# Nanobody substitutions against a stress-response A/B barrel protein

The target was a stress-response A/B barrel domain-containing protein.

Target sequence: MMIARWSIEAKFGHKPEVVAEMQRWLREIGSQVGWTPERVRLLNGSIGARESTIQSEVEIADLAELDAVWRKLGSLDAHAAWSRALEPHVVSGTQRWDIFRVIG

Starting nanobody, numbered sequentially along the chain: QVKLQESGGGLVQPGESLTLSCAVSVRLEHIILNGWYRQAPGKQREMVASILFFDGIVYLDSVKGRFTVSRDNTKNTVKLQMNSLKPEDTAIYYCNALENKLGGFEDYWGQGTQVTVSS

This is the structural model for those sequences.
Amino acid sequence: MMIARWSIEAKFGHKPEVVAEMQRWLREIGSQVGWTPERVRLLNGSIGARESTIQSEVEIADLAELDAVWRKLGSLDAHAAWSRALEPHVVSGTQRWDIFRVIG
Amino acid sequence: QVKLQESGGGLVQPGESLTLSCAVSVRLEHIILNGWYRQAPGKQREMVASILFFDGIVYLDSVKGRFTVSRDNTKNTVKLQMNSLKPEDTAIYYCNALENKLGGFEDYWGQGTQVTVSS
């Protein structure tokens, strides 16, 4: 089992918009790749992590799942449109993926 | 304009080896997937080998142990070493790169190189 985590920094004053877009992504796009609201956790930084930091994380079976999801997202016009809608609210260059192996 | 160019294809006998190479015309800074697909006549294009941005590797089950994918980021190249080739490996092999940036995903494909393993 592995965890795939996506992170982004919200612009000052834009956190509500980022959160709303992330929630919309789960409803409308995540279902198309099997990353449904039941599987995905949305996180916001509190202590230690910046309050501007928004993350989603999902438990995945293996790297083959991740490869397939990324390729599917790349083919979805809805994902491209979502990315454009998100862009005004986030800090450029702060998107990152982190992949973890679950221990134990 | 980003261009991917494959080389190294050809006609070989069963059991022989080939090395495919893919050159990228400009550096891609946000590659999350880089690898090789193939399409045999009358079949759908299928992933053969993929390297994720953290160097995790995924192979098609039928090529595991025979094919090895590698990437040299300093030369902007991806290679596929194909050993123990079989007639069923006959296909056009495509290099692929997928970038992920805030604007979404950008998918890049080469023109393909023919690999033919005589039957």

All structures and binding outcomes were predicted from modeled complexes, not measured.

## 1. Isoleucine 32 to leucine, phenylalanine 54 to tyrosine

With these substitutions, the predicted association was disfavored relative to the parent sequence. In CDR1, Leu32 kept isoleucine's contact with target Trp70 and added Trp97. In CDR2, Tyr54 lost phenylalanine's packing against target Leu63 and Ile99. Neither substitution could be blamed individually.

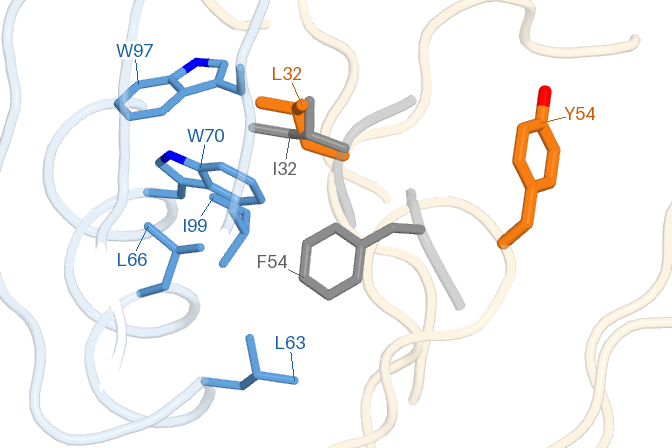
Isoleucine 32 to leucine and phenylalanine 54 to tyrosine near target Leu63, Trp70, Trp97 and Ile99, with old side chains gray, new ones orange and target residues blue. Throughout, dashed lines are the polar contacts of just the one model drawn; the text counts only contacts that most of the models share.

## 2. Phenylalanine 105 to serine

This variant's predicted grip was far looser than before. Phe105, in CDR3, had rested against the target's helical residues Trp70, Leu73, Gly74 and His79. Serine lost Trp70 and only grazed the rest, while binder Asn100 lost its hydrogen bond to target Trp97. A small polar side chain probably could not cover this largely hydrophobic patch.

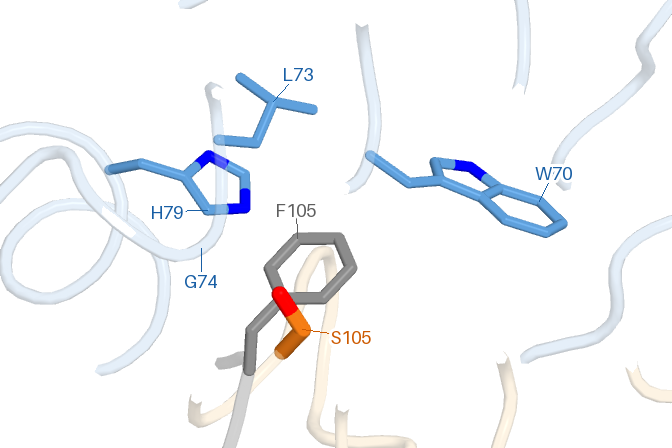
Phenylalanine 105 to serine beside target Trp70, Leu73, Gly74 and His79.

## 3. Leucine 33 to arginine, asparagine 96 to glutamate

When this pair was modeled, the complex was greatly destabilized. Leu33 in CDR1 had lain against target Asp67, Trp70 and Arg71, and Asn96 in CDR3 had hydrogen-bonded to Arg71. The variant could not be placed reliably, so nothing showed whether either new charge found a partner.

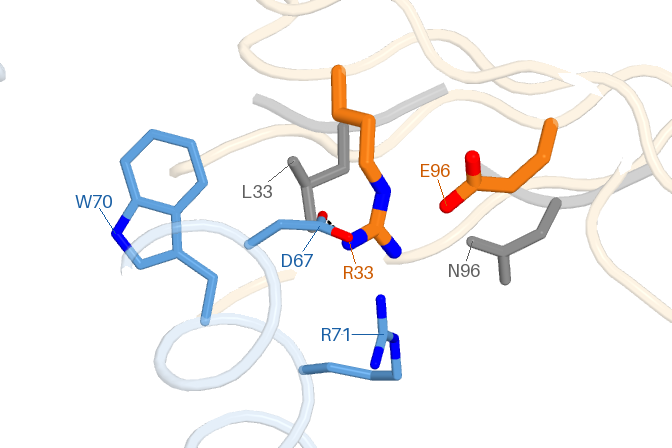
Leucine 33 to arginine and asparagine 96 to glutamate near target Asp67, Trp70 and Arg71.

## 4. Serine 50 to arginine, phenylalanine 54 to tyrosine

Predicted binding fell sharply with this pair. Ser50 in CDR2 had hydrogen-bonded to target Asp67 and Arg71, and Phe54 had contacted Leu63 and Ile99. A long cation may have fitted poorly beside Arg71, but the variant's position was uncertain and the substitutions' effects were inseparable.

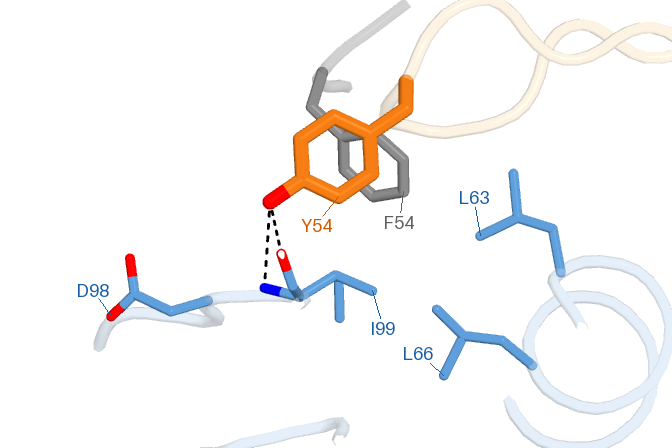
Phenylalanine 54 to tyrosine beside target Leu63, Leu66, Asp98 and Ile99.

## 5. Phenylalanine 54 to serine, asparagine 96 to phenylalanine

Bearing these substitutions, the binder was predicted to bind much less strongly. They removed both the ring that met target Leu63 and Ile99 and the amide that bonded to Arg71. No dependable binding arrangement emerged to show which mattered more.

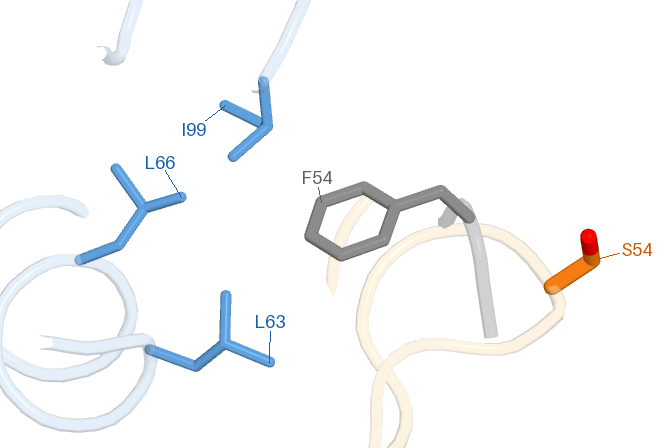
Phenylalanine 54 to serine, laid onto the parent's pose, near target Leu63, Leu66 and Ile99.

## 6. Phenylalanine 54 to tryptophan, leucine 102 to phenylalanine

With these larger rings, the modeled complex seemed far more loosely bound. Phe54 had touched target Leu63 and Ile99, and Leu102 in CDR3 had touched Ile8 and Val90. The new contacts could not be established, leaving the cause open.

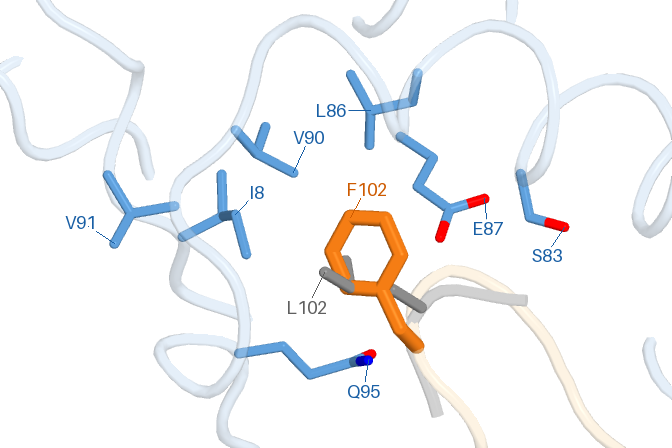
Leucine 102 to phenylalanine near target Ile8, Glu87, Val90 and Gln95.

## 7. Asparagine 96 to lysine, phenylalanine 105 to tyrosine

For this variant, the predicted association was strongly disfavored relative to the parent sequence. Lysine put a positive charge where asparagine had bonded to target Arg71, and tyrosine added a hydroxyl to the ring that had met Trp70 and Leu73. Either might have interfered, but the modeled placement was too uncertain to tell.

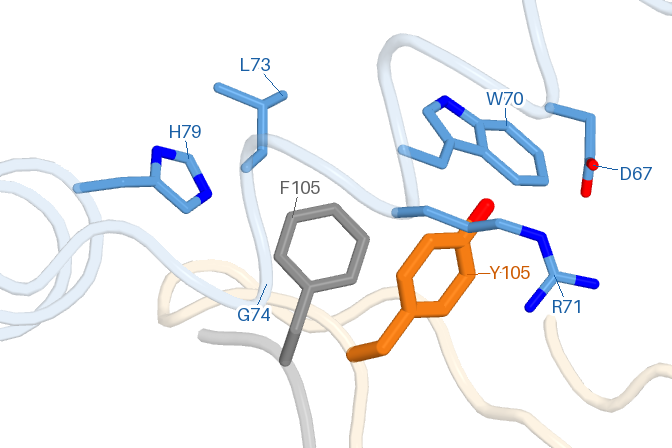
Phenylalanine 105 to tyrosine among target Trp70, Leu73, Gly74 and His79.

## 8. Leucine 52 to serine, asparagine 100 to serine

The double-serine variant's predicted grip was much looser than before. Leu52 in CDR2 had nestled against target Leu66 and Trp70, while Asn100 in CDR3 had hydrogen-bonded to Gln95 and Trp97. Serine may have been too short for either role, although no reliable arrangement was available to check.

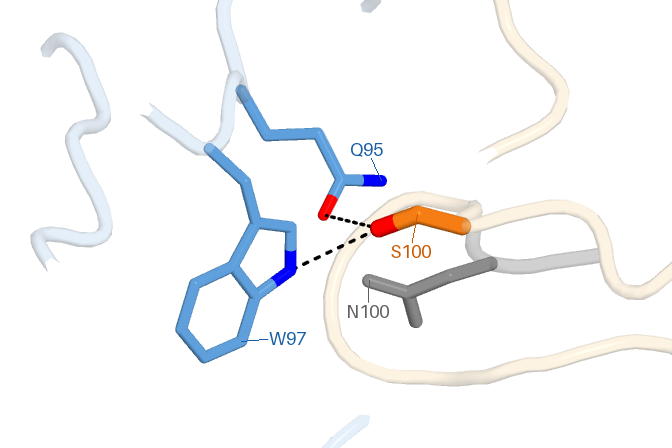
Asparagine 100 to serine beside target Gln95 and Trp97.

## 9. Leucine 98 to phenylalanine

When this substitution was modeled, the complex was greatly destabilized. Leu98 in CDR3 had leaned on target Trp70 and Arg71. The ring may have been hard to accommodate in this parent sequence, but the variant gave no trustworthy contacts to explain the result.

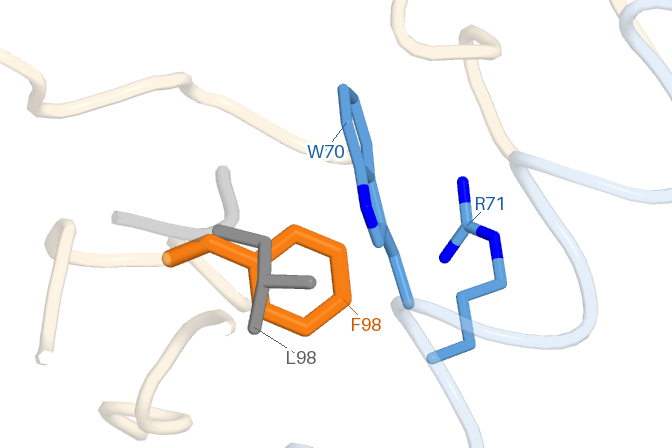
Leucine 98 to phenylalanine beside target Trp70 and Arg71.

## 10. Aspartate 107 to glutamine

Predicted binding decreased with this substitution. Asp107 in CDR3 had made no consistent target contact, and glutamine only brushed target Arg71. Binder Asn100 also lost its hydrogen bonds to target Gln95 and Trp97, suggesting that aspartate helped position the loop.

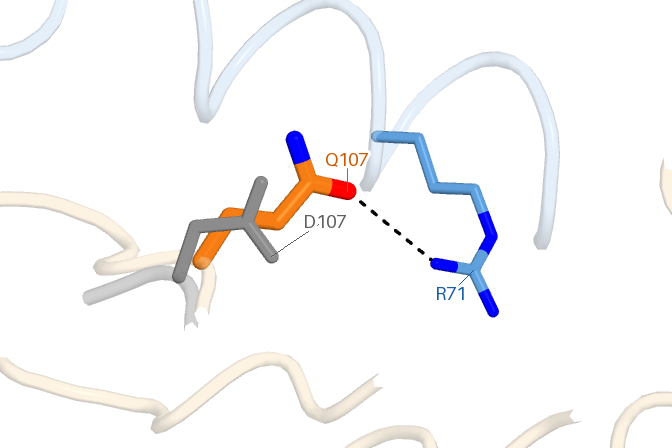
Aspartate 107 to glutamine near target Arg71.

## 11. Leucine 52 to methionine

Bearing methionine, the binder was predicted to bind with about unchanged strength. The flexible side chain kept leucine's contacts with target Leu66 and Trp70 and also reached Leu63 and Asp67. Wider contact alone brought no clear gain, and the parent sequence was retained.

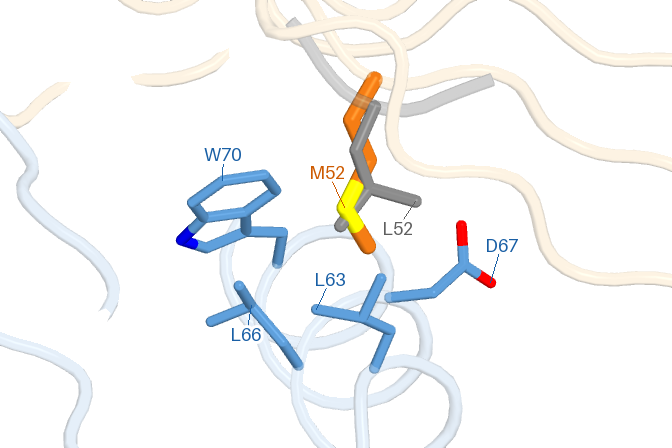
Leucine 52 to methionine among target Leu63, Leu66, Asp67 and Trp70.

## 12. Leucine 52 to phenylalanine, leucine 98 to phenylalanine

With both substitutions, the modeled complex seemed more tightly bound, and this variant became the parent sequence. Phe52 extended leucine's contacts with target Leu66 and Trp70 to Leu63 and Asp67. Phe98 kept Trp70 and Arg71 and added Gly74.

Both rings thus met target Trp70, plausibly covering the helical surface more snugly. Since Phe98 alone had fared badly, its effect apparently depended on position 52. Phe52 was not modeled alone, so the gain belonged to the pair.

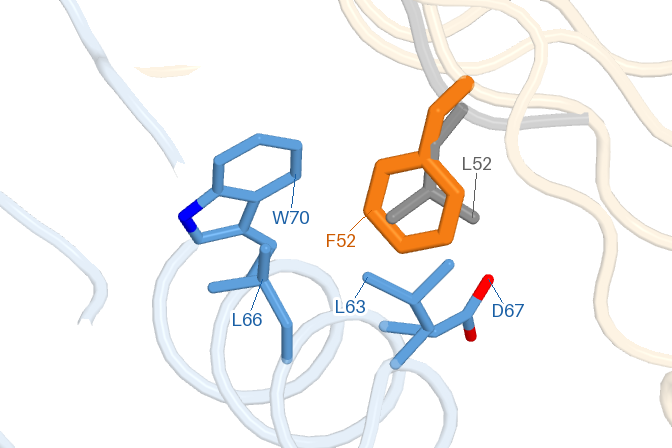
Leucine 52 to phenylalanine among target Leu63, Leu66, Asp67 and Trp70.

## 13. Glycine 104 to tryptophan

For the Trp104 binder, the predicted association was disfavored relative to the new parent sequence. Both glycine and tryptophan merely skimmed target Ser83, so contacts did not explain the decline. CDR3 may have needed glycine's backbone freedom.

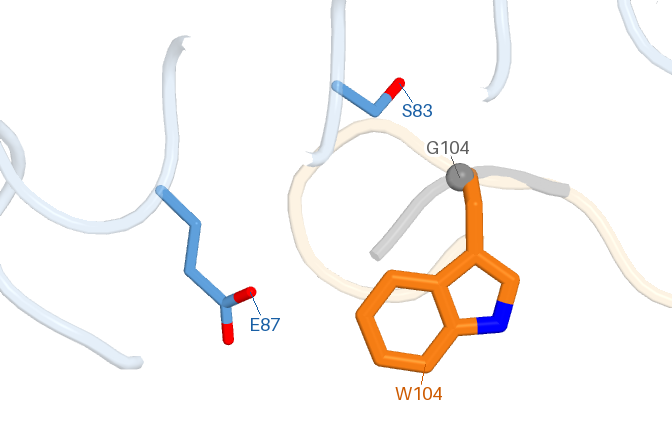
Glycine 104 to tryptophan near target Ser83 and Glu87.

## 14. Valine 58 to arginine, asparagine 96 to glutamine

This variant's predicted grip was far looser than before. Val58 in CDR2 had sat against target Leu63 and Ala64, and Asn96 had bonded to Arg71. Both replacements were longer, and arginine brought charge to a nonpolar spot, but the variant had no reliable placement to reveal the cause.

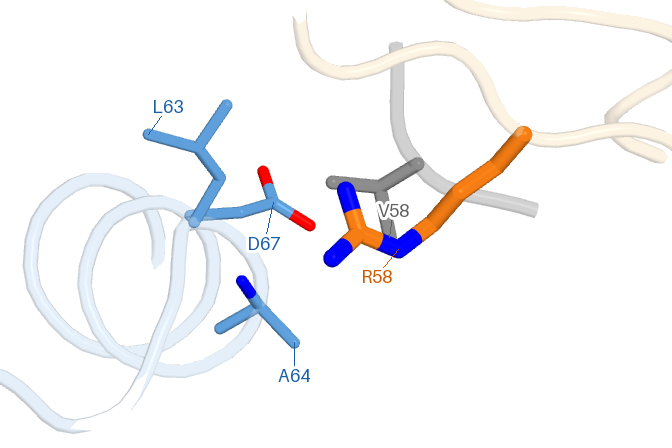
Valine 58 to arginine near target Leu63, Ala64 and Asp67.

## 15. Aspartate 107 to leucine

When leucine was modeled here, the complex was destabilized. In the current parent sequence, Asp107 formed a salt bridge with target Arg71, whereas leucine made no lasting contact. As with glutamine, binder Asn100 lost its bonds to target Gln95 and Trp97. The carboxylate therefore seemed to support the loop as well as pair with the arginine.

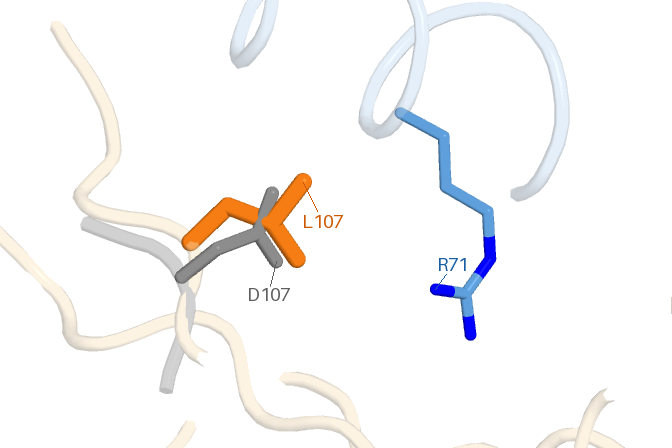
Aspartate 107 to leucine near target Arg71.

## 16. Leucine 102 to tyrosine

Predicted binding was essentially unchanged, and the parent sequence stayed. Leu102 now lay against the target's loop residues Val90 and Ser92. Tyrosine kept these, reached Glu87, hydrogen-bonded to Ser92 and made backbone bonds to Ser83 and Gln95. The binder's Gly103 backbone also bonded to target His79 and Gln95, and its Gly104 backbone to Ser83. The contacts did not explain why these additions brought no gain.

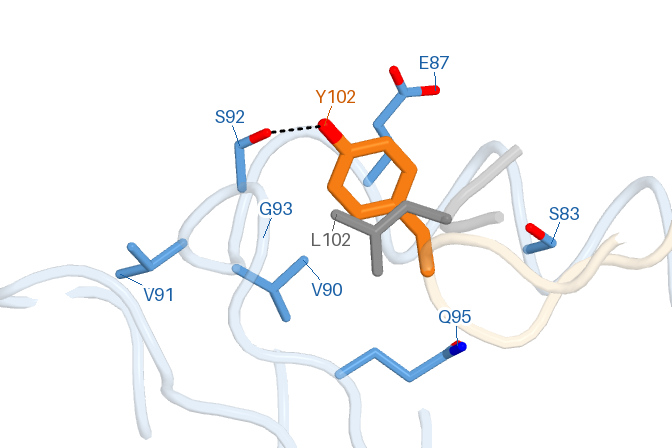
Leucine 102 to tyrosine near target Ser83, Glu87, Val90, Ser92 and Gln95.

## 17. Leucine 102 to asparagine

Bearing asparagine, the binder was predicted to bind more strongly, and this variant became the parent sequence. Asn102 preserved leucine's contacts with target Val90 and Ser92 while hydrogen-bonding to Ser92 and the Gly93 backbone. Its own backbone bonded to target Gln95, and that of binder Gly103 to His79 and Gln95. Tyrosine had also added bonds, so the advantage may have come from a compact amide fitting this loop and reaching Gly93.

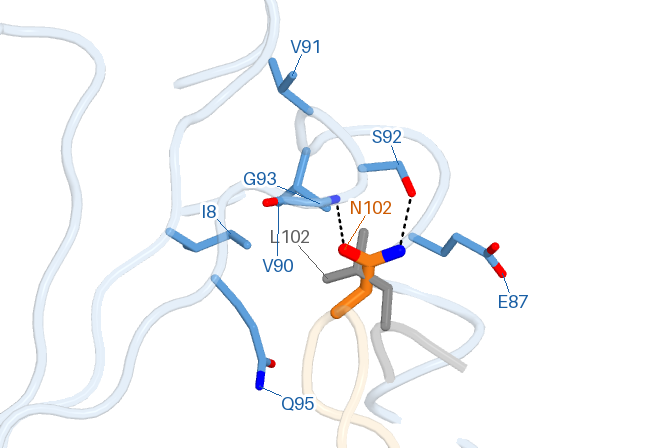
Leucine 102 to asparagine near target Val90, Ser92, Gly93 and Gln95.

## 18. Valine 58 to leucine

With leucine, the modeled complex seemed about as tightly bound, and valine was retained. Leu58 kept the contacts with target Leu63 and Ala64 and added Asp67. The site apparently accepted a slightly larger aliphatic group without rewarding it.

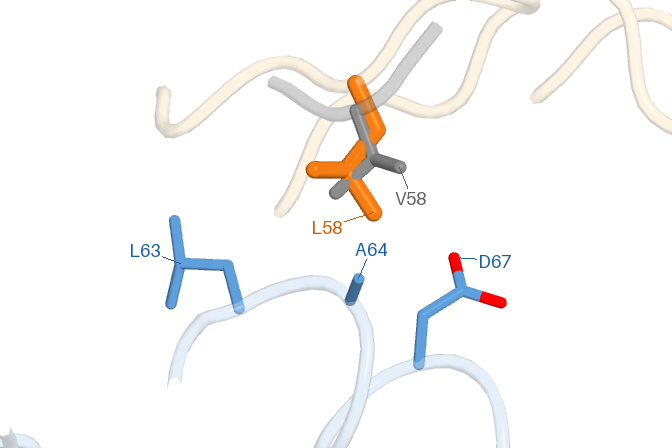
Valine 58 to leucine beside target Leu63, Ala64 and Asp67.

## 19. Phenylalanine 54 to glycine, lysine 101 to arginine

For this variant, the predicted association was on par with the parent sequence, which was kept. Glycine gave up the ring's contacts with target Leu63 and Ile99. In CDR3, Lys101 had grazed target Ser92 and Gln95, and arginine grazed only Gln95. Phe54 thus appeared dispensable in this background, although compensation by arginine could not be excluded.

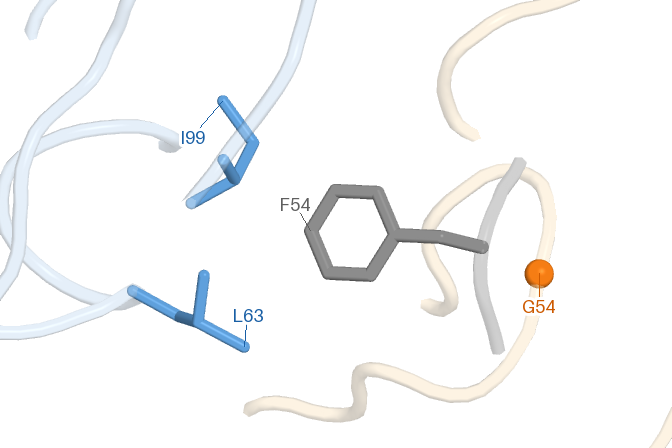
Phenylalanine 54 to glycine near target Leu63 and Ile99.

## What the predictions favored

The best design was variant 17, carrying Phe52, Phe98 and Asn102. It had a confidently modeled interface and far better predicted binding than the starting nanobody.

Final sequence: QVKLQESGGGLVQPGESLTLSCAVSVRLEHIILNGWYRQAPGKQREMVASIFFFDGIVYLDSVKGRFTVSRDNTKNTVKLQMNSLKPEDTAIYYCNAFENKNGGFEDYWGQGTQVTVSS

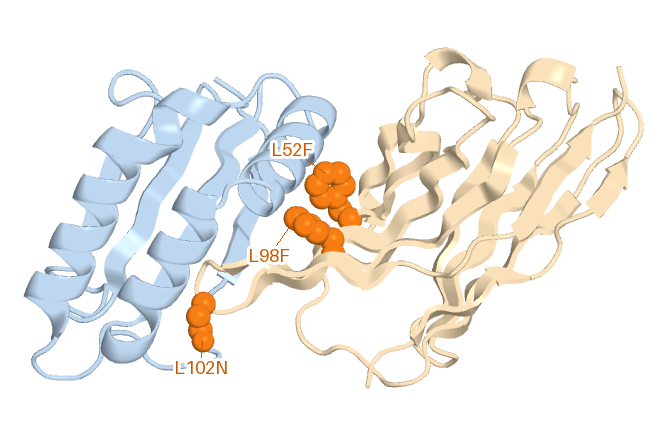
The final complex, with the target pale blue, the binder pale orange and side chains that differ from the start as orange spheres.

The predictions favored hydrophobic cover around target Trp70, supplied by binder Ile32, Leu33, Phe52, Phe98 and Phe105. Position 105 appeared to need a large nonpolar side chain, and Phe98 helped only in the variant that also carried Phe52. Nearby, Phe53 met target Trp97, position 58 accepted valine or leucine, and Phe54 seemed less essential.

Polar partners completed the modeled interface. Binder Tyr37, Asn96 and the acidic Asp107 engaged target Arg71, while Ser50 bonded to Asp67. Compact amides at binder positions 100 and 102, together with the Gly103 backbone, bonded to the target's Ser92-to-Trp97 stretch.

The predictions argued against serine at 105, tryptophan at 104, uncharged replacements at 107 and Phe98 alone. Every variant that replaced Asn96 or put arginine at 33, 50 or 58 also fared much worse, although each carried a second substitution, so those cautions were less certain.